Interviewer: The binder covers a mostly helical surface of a putative bacterial DNA alkylation repair enzyme, where aromatic side chains and methionines lie among charged residues.

The target is: MSLTEVVMARLTTAFEAARDPVRAPAMAAYMRDQFRFLGLSATARRAAARAVLAGLPRPDEAVLVDIARACWARDEREFQQFACDFLTAGLPATSPGSLALAEELITTKSWWDTVDPLATHFTGGLVRRHPELCRRMDDWSAADDLWLIRTAILHQLHYGAATDTDRLFDYCTRQAGHPDFFVRKAIGWALRHYARTDPQAVRAYLTAHAARLSPLSLREAAKHL

The starting minibinder, 63 residues long, is: MKKIKKIEEKMEEILSEIYDSQKENDFDDKGIDKAAAFIKKYYGGISVKEAKKLLKELIKELF

Predicted starting complex, target first:
Amino acid sequence: MSLTEVVMARLTTAFEAARDPVRAPAMAAYMRDQFRFLGLSATARRAAARAVLAGLPRPDEAVLVDIARACWARDEREFQQFACDFLTAGLPATSPGSLALAEELITTKSWWDTVDPLATHFTGGLVRRHPELCRRMDDWSAADDLWLIRTAILHQLHYGAATDTDRLFDYCTRQAGHPDFFVRKAIGWALRHYARTDPQAVRAYLTAHAARLSPLSLREAAKHL
Amino acid sequence: MKKIKKIEEKMEEILSEIYDSQKENDFDDKGIDKAAAFIKKYYGGISVKEAKKLLKELIKELF
């Protein structure tokens, strides 16, 4: 059996054994019934995943892609949530070409629970490791798909002092007029988080762009200033 | 109906609190309690029970 087949077989067995049909309907309702759930809390899902992966060899990039796609093909949301964690842990095995997988997953079965870890951890990690990918973030910041826009805005969330502030501010400005809640929230979140590193830069940005930013983005960005 | 309209005027703030509560509380009742307290804080004259009922309606509609 391939490593992909072993992981997927073990994962299916472990997740079914830990399912909670009492919790599953509430979890689905919180996601607007877009996805089926087995009912595993994040803690239970991560514990099951650790047990599945224990003692297995580290995946190469081809195996990362195969497992992520196999997880995305499943109906149950916990598989997609597992894949996000799995890809983040697999970053050392990735090449710049893994951004194609990130784009595929971000734009498929899209909601904040998968897009946010794919943006802030996986995509952010890819761009950190392969700085030439910043040109692709420029493209995504102007994309039609709101989840790619949100990813461009958020991918530097955890960079701290390594944040490219010109890009962060440029992406926020490009999308300042966007009508979608998740884009406006992403602008606010990214700026609020970066203010922990450089509050003066964020204050200056908000002062210069207050008229163009939505009230939601302004309020969220300034929350701790 | 008047209570619902006031919440709609604050829709984006409420949606932001619902979103933050979901991320913090992994689908537990603590997130619902925090969002209901937010509604009551800004929409005086509403009970906690009424705020939770409106919040459950908003969660179903999320946009």
């Amino acid at each position: 059996m391939s490593l992909t087949e072993v992981v997927m077989a073990r994962l299916t067995t472990a997740f079914e054994a830990a399912r909670d049909p009492v919790r599953a309907p509430a979890m689905a309702a919180y996601m607007r019934d877009q996805f089926r759930f087995l009912g595993l809390s994040a803690t239970a899902r991560r514990a099951a995943a650790r047990a599945v992966l224990a003692g297995l060899p580290r995946p190469d990039e081809a195996v990362l892609v195969d497992i992520a796609r196999a997880c995305w093909a499943r109906d149950e949301r916990e598989f997609q949530q597992f894949a996000c964690d799995f890809l983040t842990a697999g970053l050392p095995a990735t090449s710049p070409g893994s951004l194609a997988l990130a784009e595929e997953l971000i734009t498929t079965k899209s909601w904040w629970d998968t897009v946010d870890p794919l943006a802030t951890h996986f995509t952010g990690g890819l761009v950190r490791r392969h700085p030439e990918l910043c040109r692709r973030m420029d493209d995504w910041s102007a994309a039609d798909d709101l989840w790619l826009i949100r990813t461009a805005i958020l991918h530097q969330l955890h960079y701290g002092a390594a944040t490219d502030t010109d890009r962060l501010f440029d992406y926020c400005t490009r999308q300042a007029g966007h009508p979608d809640f998740f884009v406006r929230k992403a602008i606010g979140w990214a700026l609020r988080h970066y203010a922990r590193t450089d509050p003066q830069a964020v204050r200056a940005y908000l002062t210069a762009h207050a008229a163009r930013l939505s009230p939601l983005s302004l309020r969220e960005a300034a929350k701790h200033l | 109906m008047k209570k619902i309209k006031k919440i709609e005027e604050k829709m984006e703030e409420i949606l932001s609190e619902i979103y933050d509560s979901q991320k913090e509380n992994d689908f537990d009742d603590k997130g619902i309690d925090k969002a209901a307290a937010f509604i009551k804080k800004y929409y005086g004259g509403i009970s906690v029970k009424e705020a939770k009922k409106l919040l459950k309606e908003l969660i179903k509609e999320l946009f």

How should we read the results?

Designer: All structures and binding effects here come from computation, not measurement. Each step mutates the binder and is compared with the running best.

Interviewer: What does S16F, in helix 1, do?

Designer: The starting design has no reliable placement, so the serine's contacts are unknown. The mutation is predicted to impair binding and is dropped. The placement stays uncertain, offering no explanation.

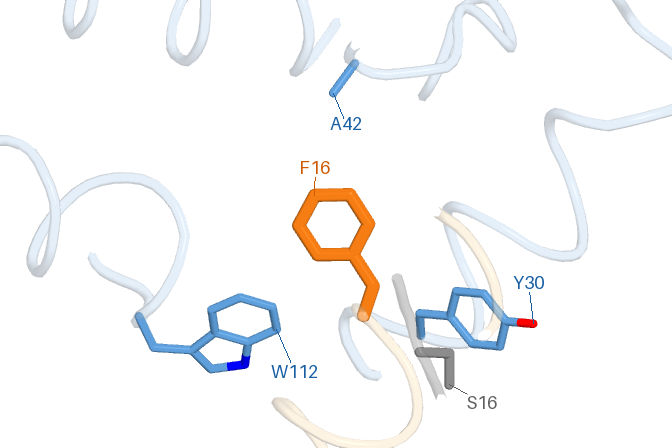
S16F near target Y30, A42 and W112, with the old binder overlaid on the new pose; the old side chain is gray, the new orange and target residues blue. These views use one predicted model apiece and draw its polar contacts as dashes; some don't hold up in repeat predictions, and the text doesn't count them.

Interviewer: And D26G, in the loop after helix 1?

Designer: The aspartate's contacts are equally uncertain. Glycine comes out ahead in the prediction and is kept. It makes no lasting target contact, but may let the loop bend more easily.

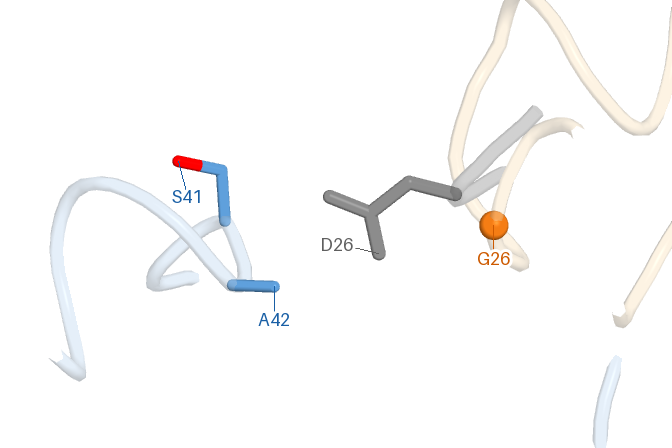
D26G beside target S41 and A42.

Interviewer: What about L15K, in helix 1?

Designer: Leucine rests against target F181. With lysine, the design is far more likely to bind, by the model, and becomes the running best. Lysine keeps that contact, while binder D28, L55 and K56 gain target S41, Y30 and A29, respectively. Perhaps its hydrocarbon stem covers the ring while its charged tip favors water.

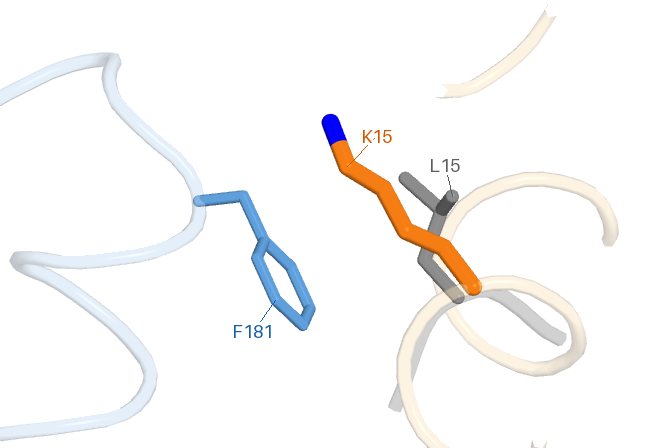
L15K beside target F181.

Interviewer: Further along that helix, Q22W?

Designer: Glutamine lies against target Y30 and W112, hydrogen bonding to W112 and the Y30 backbone. Tryptophan is predicted to impair binding greatly, so glutamine stays. The new ring touches both residues but makes neither bond, suggesting those bonds matter.

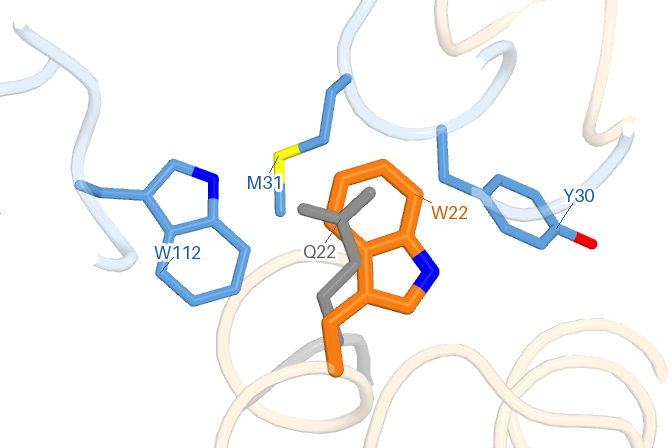
Q22W with target Y30, M31 and W112.

Interviewer: How does F27W fare in the loop?

Designer: Phenylalanine nestles among target M27, Y30, M31, F37 and W112. Tryptophan comes out far behind in the prediction and is discarded. It loses target F37 and reaches the target's polar Q81 and D113, so it may be too large for this hydrophobic pocket.

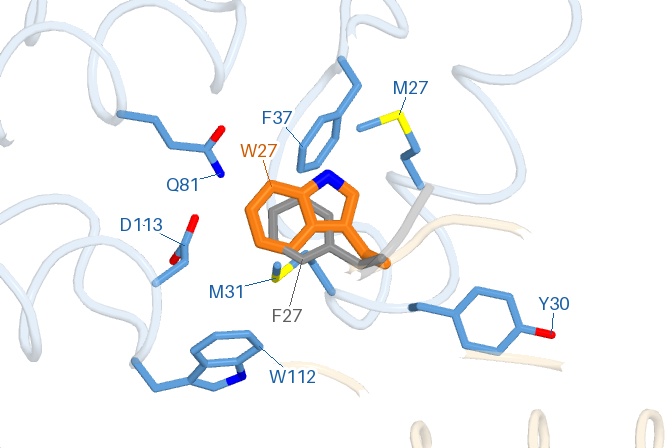
F27W among target M27, Y30, M31, F37 and W112.

Interviewer: And F27L?

Designer: Replacing that same pocket phenylalanine with leucine is predicted to improve binding, and is carried forward. Leucine keeps those contacts except target M27, and binder E12 gains target F181. A smaller hydrophobic side chain probably fits more comfortably.

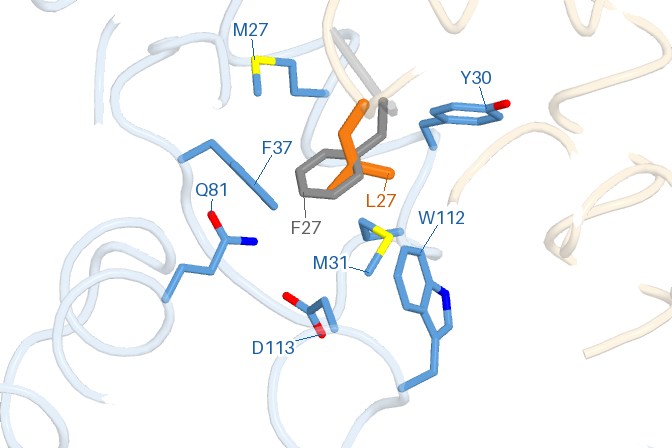
F27L among target M27, Y30, M31, F37 and W112.

Interviewer: What happens with F63I, at the binder's C-terminus?

Designer: Phenylalanine touches target R32, W111, F181 and F182. By the model, the mutant is much less likely to bind, so F63 remains. Isoleucine finds no stable partner, and binder Q22 loses its hydrogen bond to target W112. The ring may anchor this end and steady the wider interface.

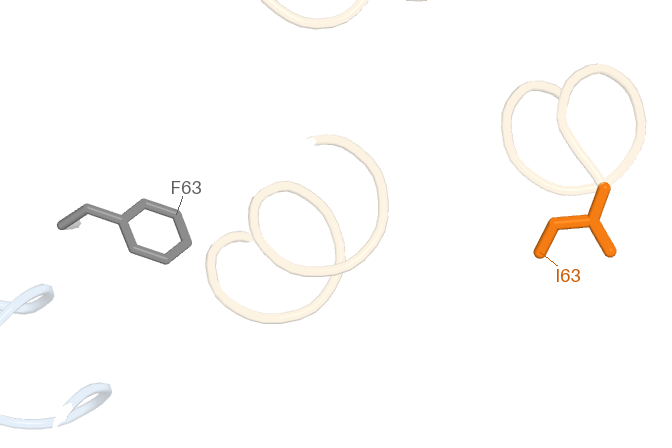
F63I, with the old binder overlaid on the new pose and no target residue near enough to draw.

Interviewer: What of K15Y/Q22M, both in helix 1?

Designer: Lysine leans on target F181, and glutamine hydrogen bonds to target Y30 and W112. The pair falls far behind in the prediction and is dropped. Tyrosine only grazes target F181, while methionine touches target Y30 and makes neither bond. That loss echoes Q22W, though either mutation could be responsible.

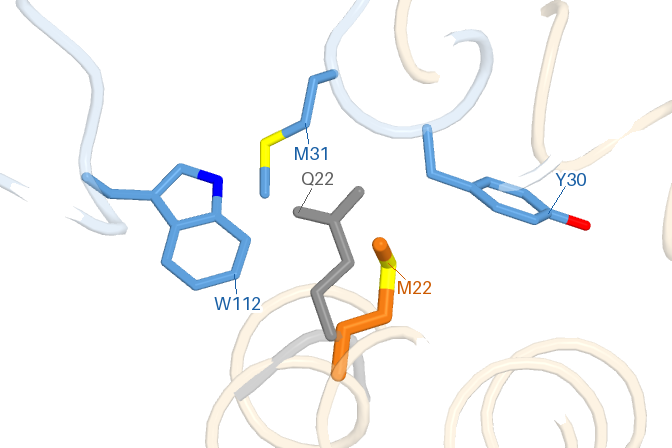
Q22M with target Y30, M31 and W112.

Interviewer: And K56A, in helix 3?

Designer: Lysine just brushes target A29. Predicted binding is essentially unchanged, and the running best keeps K56. Alanine has no persistent contact, so that light touch probably contributes little.

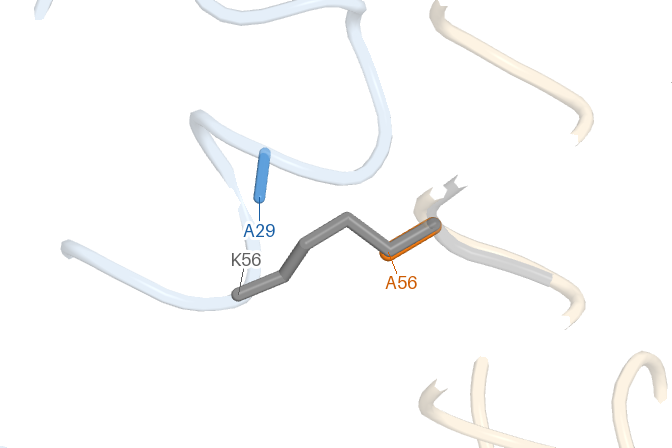
K56A beside target A29.

Interviewer: How about I32M/F63V?

Designer: Binder I32, in helix 2, sits against target A26 and Y30, while F63 meets target R32, W111, F181 and F182. Together the mutations are predicted to impair binding severely, and neither is kept. Methionine retains both partners, but valine holds none. Losing the ring is a plausible cause, given F63I, although this step cannot separate the two.

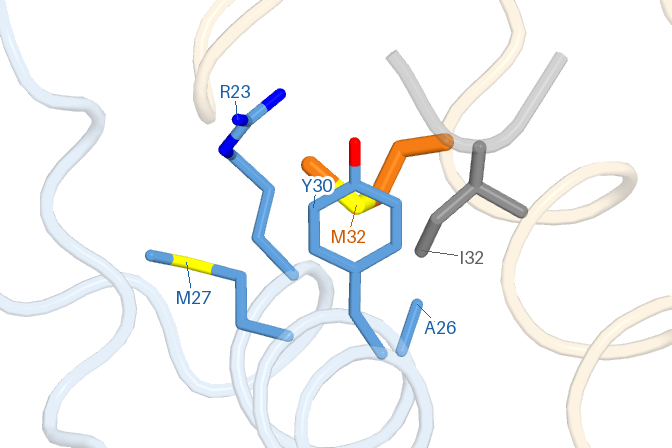
I32M near target R23, A26, M27 and Y30.

Interviewer: What does D20N/L27N do?

Designer: Binder D20, in helix 1, forms a salt bridge with target K185, close to the like-charged target E220. Binder L27 fills the hydrophobic pocket. This variant is far less likely to bind, by the model, and is set aside. N20 makes a hydrogen bond in place of the salt bridge, and N27 loses target F37 and W112. Both lost charge pairing and a polar group in the pocket could hurt.

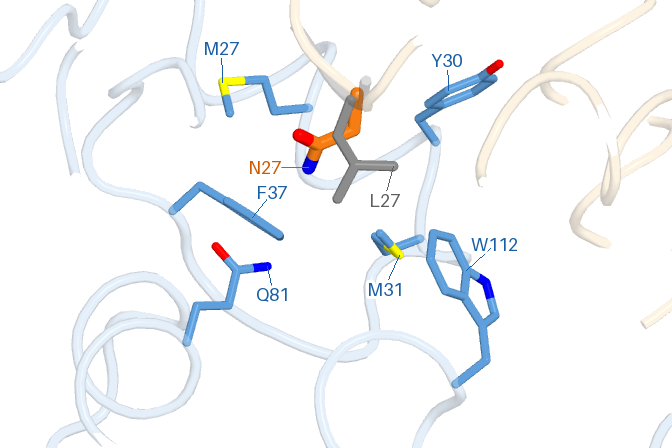
L27N among target Y30, M31, F37 and W112.

Interviewer: And L27I/E61K?

Designer: Leucine touches target Y30, M31, F37 and W112, while binder E61, in helix 3, has no regular target partner. The pair comes out ahead in the prediction and joins the running best. Isoleucine keeps those contacts and adds target M27, and K61 stays unengaged. A better pocket fit or the altered charge might help, but neither is tested alone.

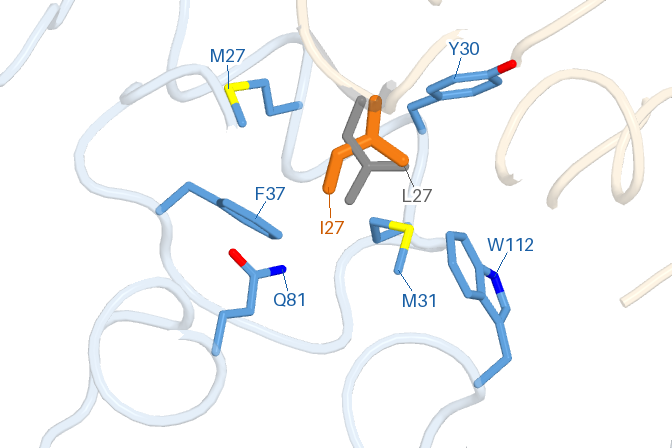
L27I among target M27, Y30, M31, F37 and W112.

Interviewer: In helix 2, what about A35I?

Designer: Alanine lies against target Y30. The mutation is predicted to impair binding sharply, so alanine stays. Isoleucine loses that contact, binder I27 loses target W112, and binder D28 loses target M27 and S41. The extra bulk probably shifts a close fit.

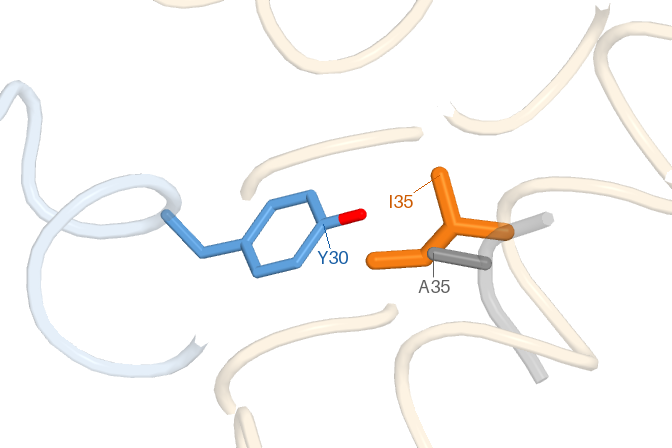
A35I beside target Y30.

Interviewer: And I32L, in the same helix?

Designer: Isoleucine contacts target A26 and Y30. Leucine comes out behind in the prediction and is not adopted. It touches both residues, but binder A35 loses target Y30, so different branching may nudge the helix.

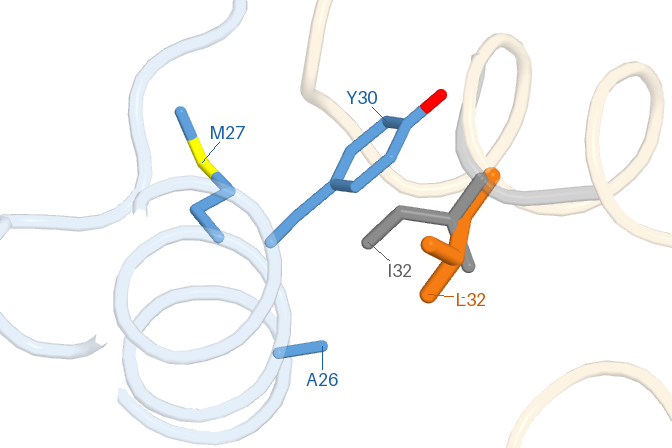
I32L near target A26, M27 and Y30.

Interviewer: What follows from L55V, in helix 3?

Designer: Leucine presses against target Y30. By the model, valine makes binding much less likely, and L55 is retained. Valine only skims the ring, presumably because it is too short.

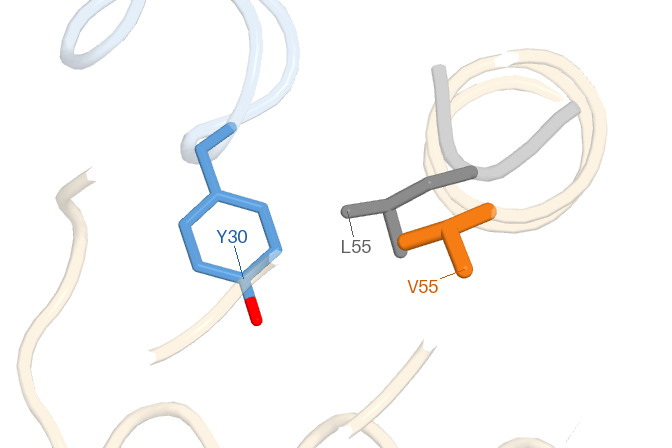
L55V beside target Y30.

Interviewer: How does Y19H/K23M fare in helix 1?

Designer: Tyrosine contacts target W112, F181, F182 and K185, and hydrogen bonds to target D116 and R150. Lysine lies along target W112 and W189 and forms a salt bridge with target D116. The pair comes out about level in the prediction, leaving the running best unchanged. Those polar bonds and the tyrosine's contact with target F182 disappear, but the other packing survives and binder E12 gains target F181. The contacts do not readily explain why the losses cost so little.

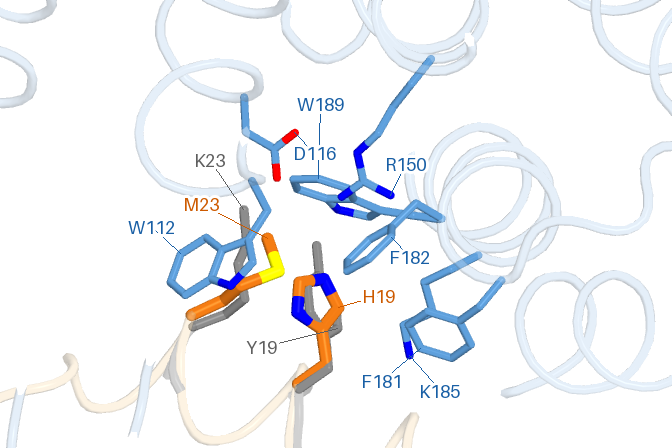
Y19H/K23M with target W112, D116, R150, F181, F182, K185 and W189.

Interviewer: Which design is best overall?

Designer: The one carrying L15K/D26G/F27I/E61K. By the model, it is far more likely to bind than the start, and its interface is confidently predicted.

Its sequence is: MKKIKKIEEKMEEIKSEIYDSQKENGIDDKGIDKAAAFIKKYYGGISVKEAKKLLKELIKKLF

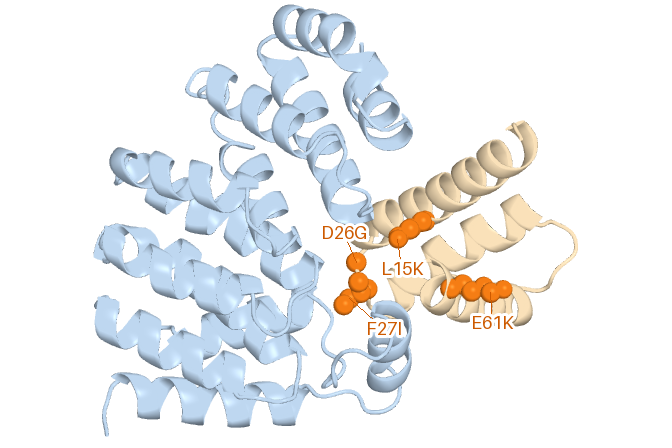
The final complex, with the target pale blue, the binder pale orange and side chains that differ from the start as orange spheres.

Interviewer: So what does this target want from a binder?

Designer: The predictions favor a close fit around target Y30 and W112. On the binder, that means leucine or isoleucine at 27, a hydrogen-bonding glutamine at 22, isoleucine at 32, a small alanine at 35 and leucine's reach at 55. They also favor glycine at 26, lysine at 15 against target F181, and phenylalanine at 63 against target W111 and F182.

Binder E12, E13, D20 and D29 form modelled salt bridges with target R184, R219, K185 and R23, respectively, though no step isolates their value. Binder positions 19 and 23 tolerate the pair tried, and 56 tolerates alanine.

The predictions argue against tryptophan at 22 or 27, extra bulk at 35, a shorter side chain at 55 and removing the ring at 63. Less certainly, they also disfavor a polar residue at 27.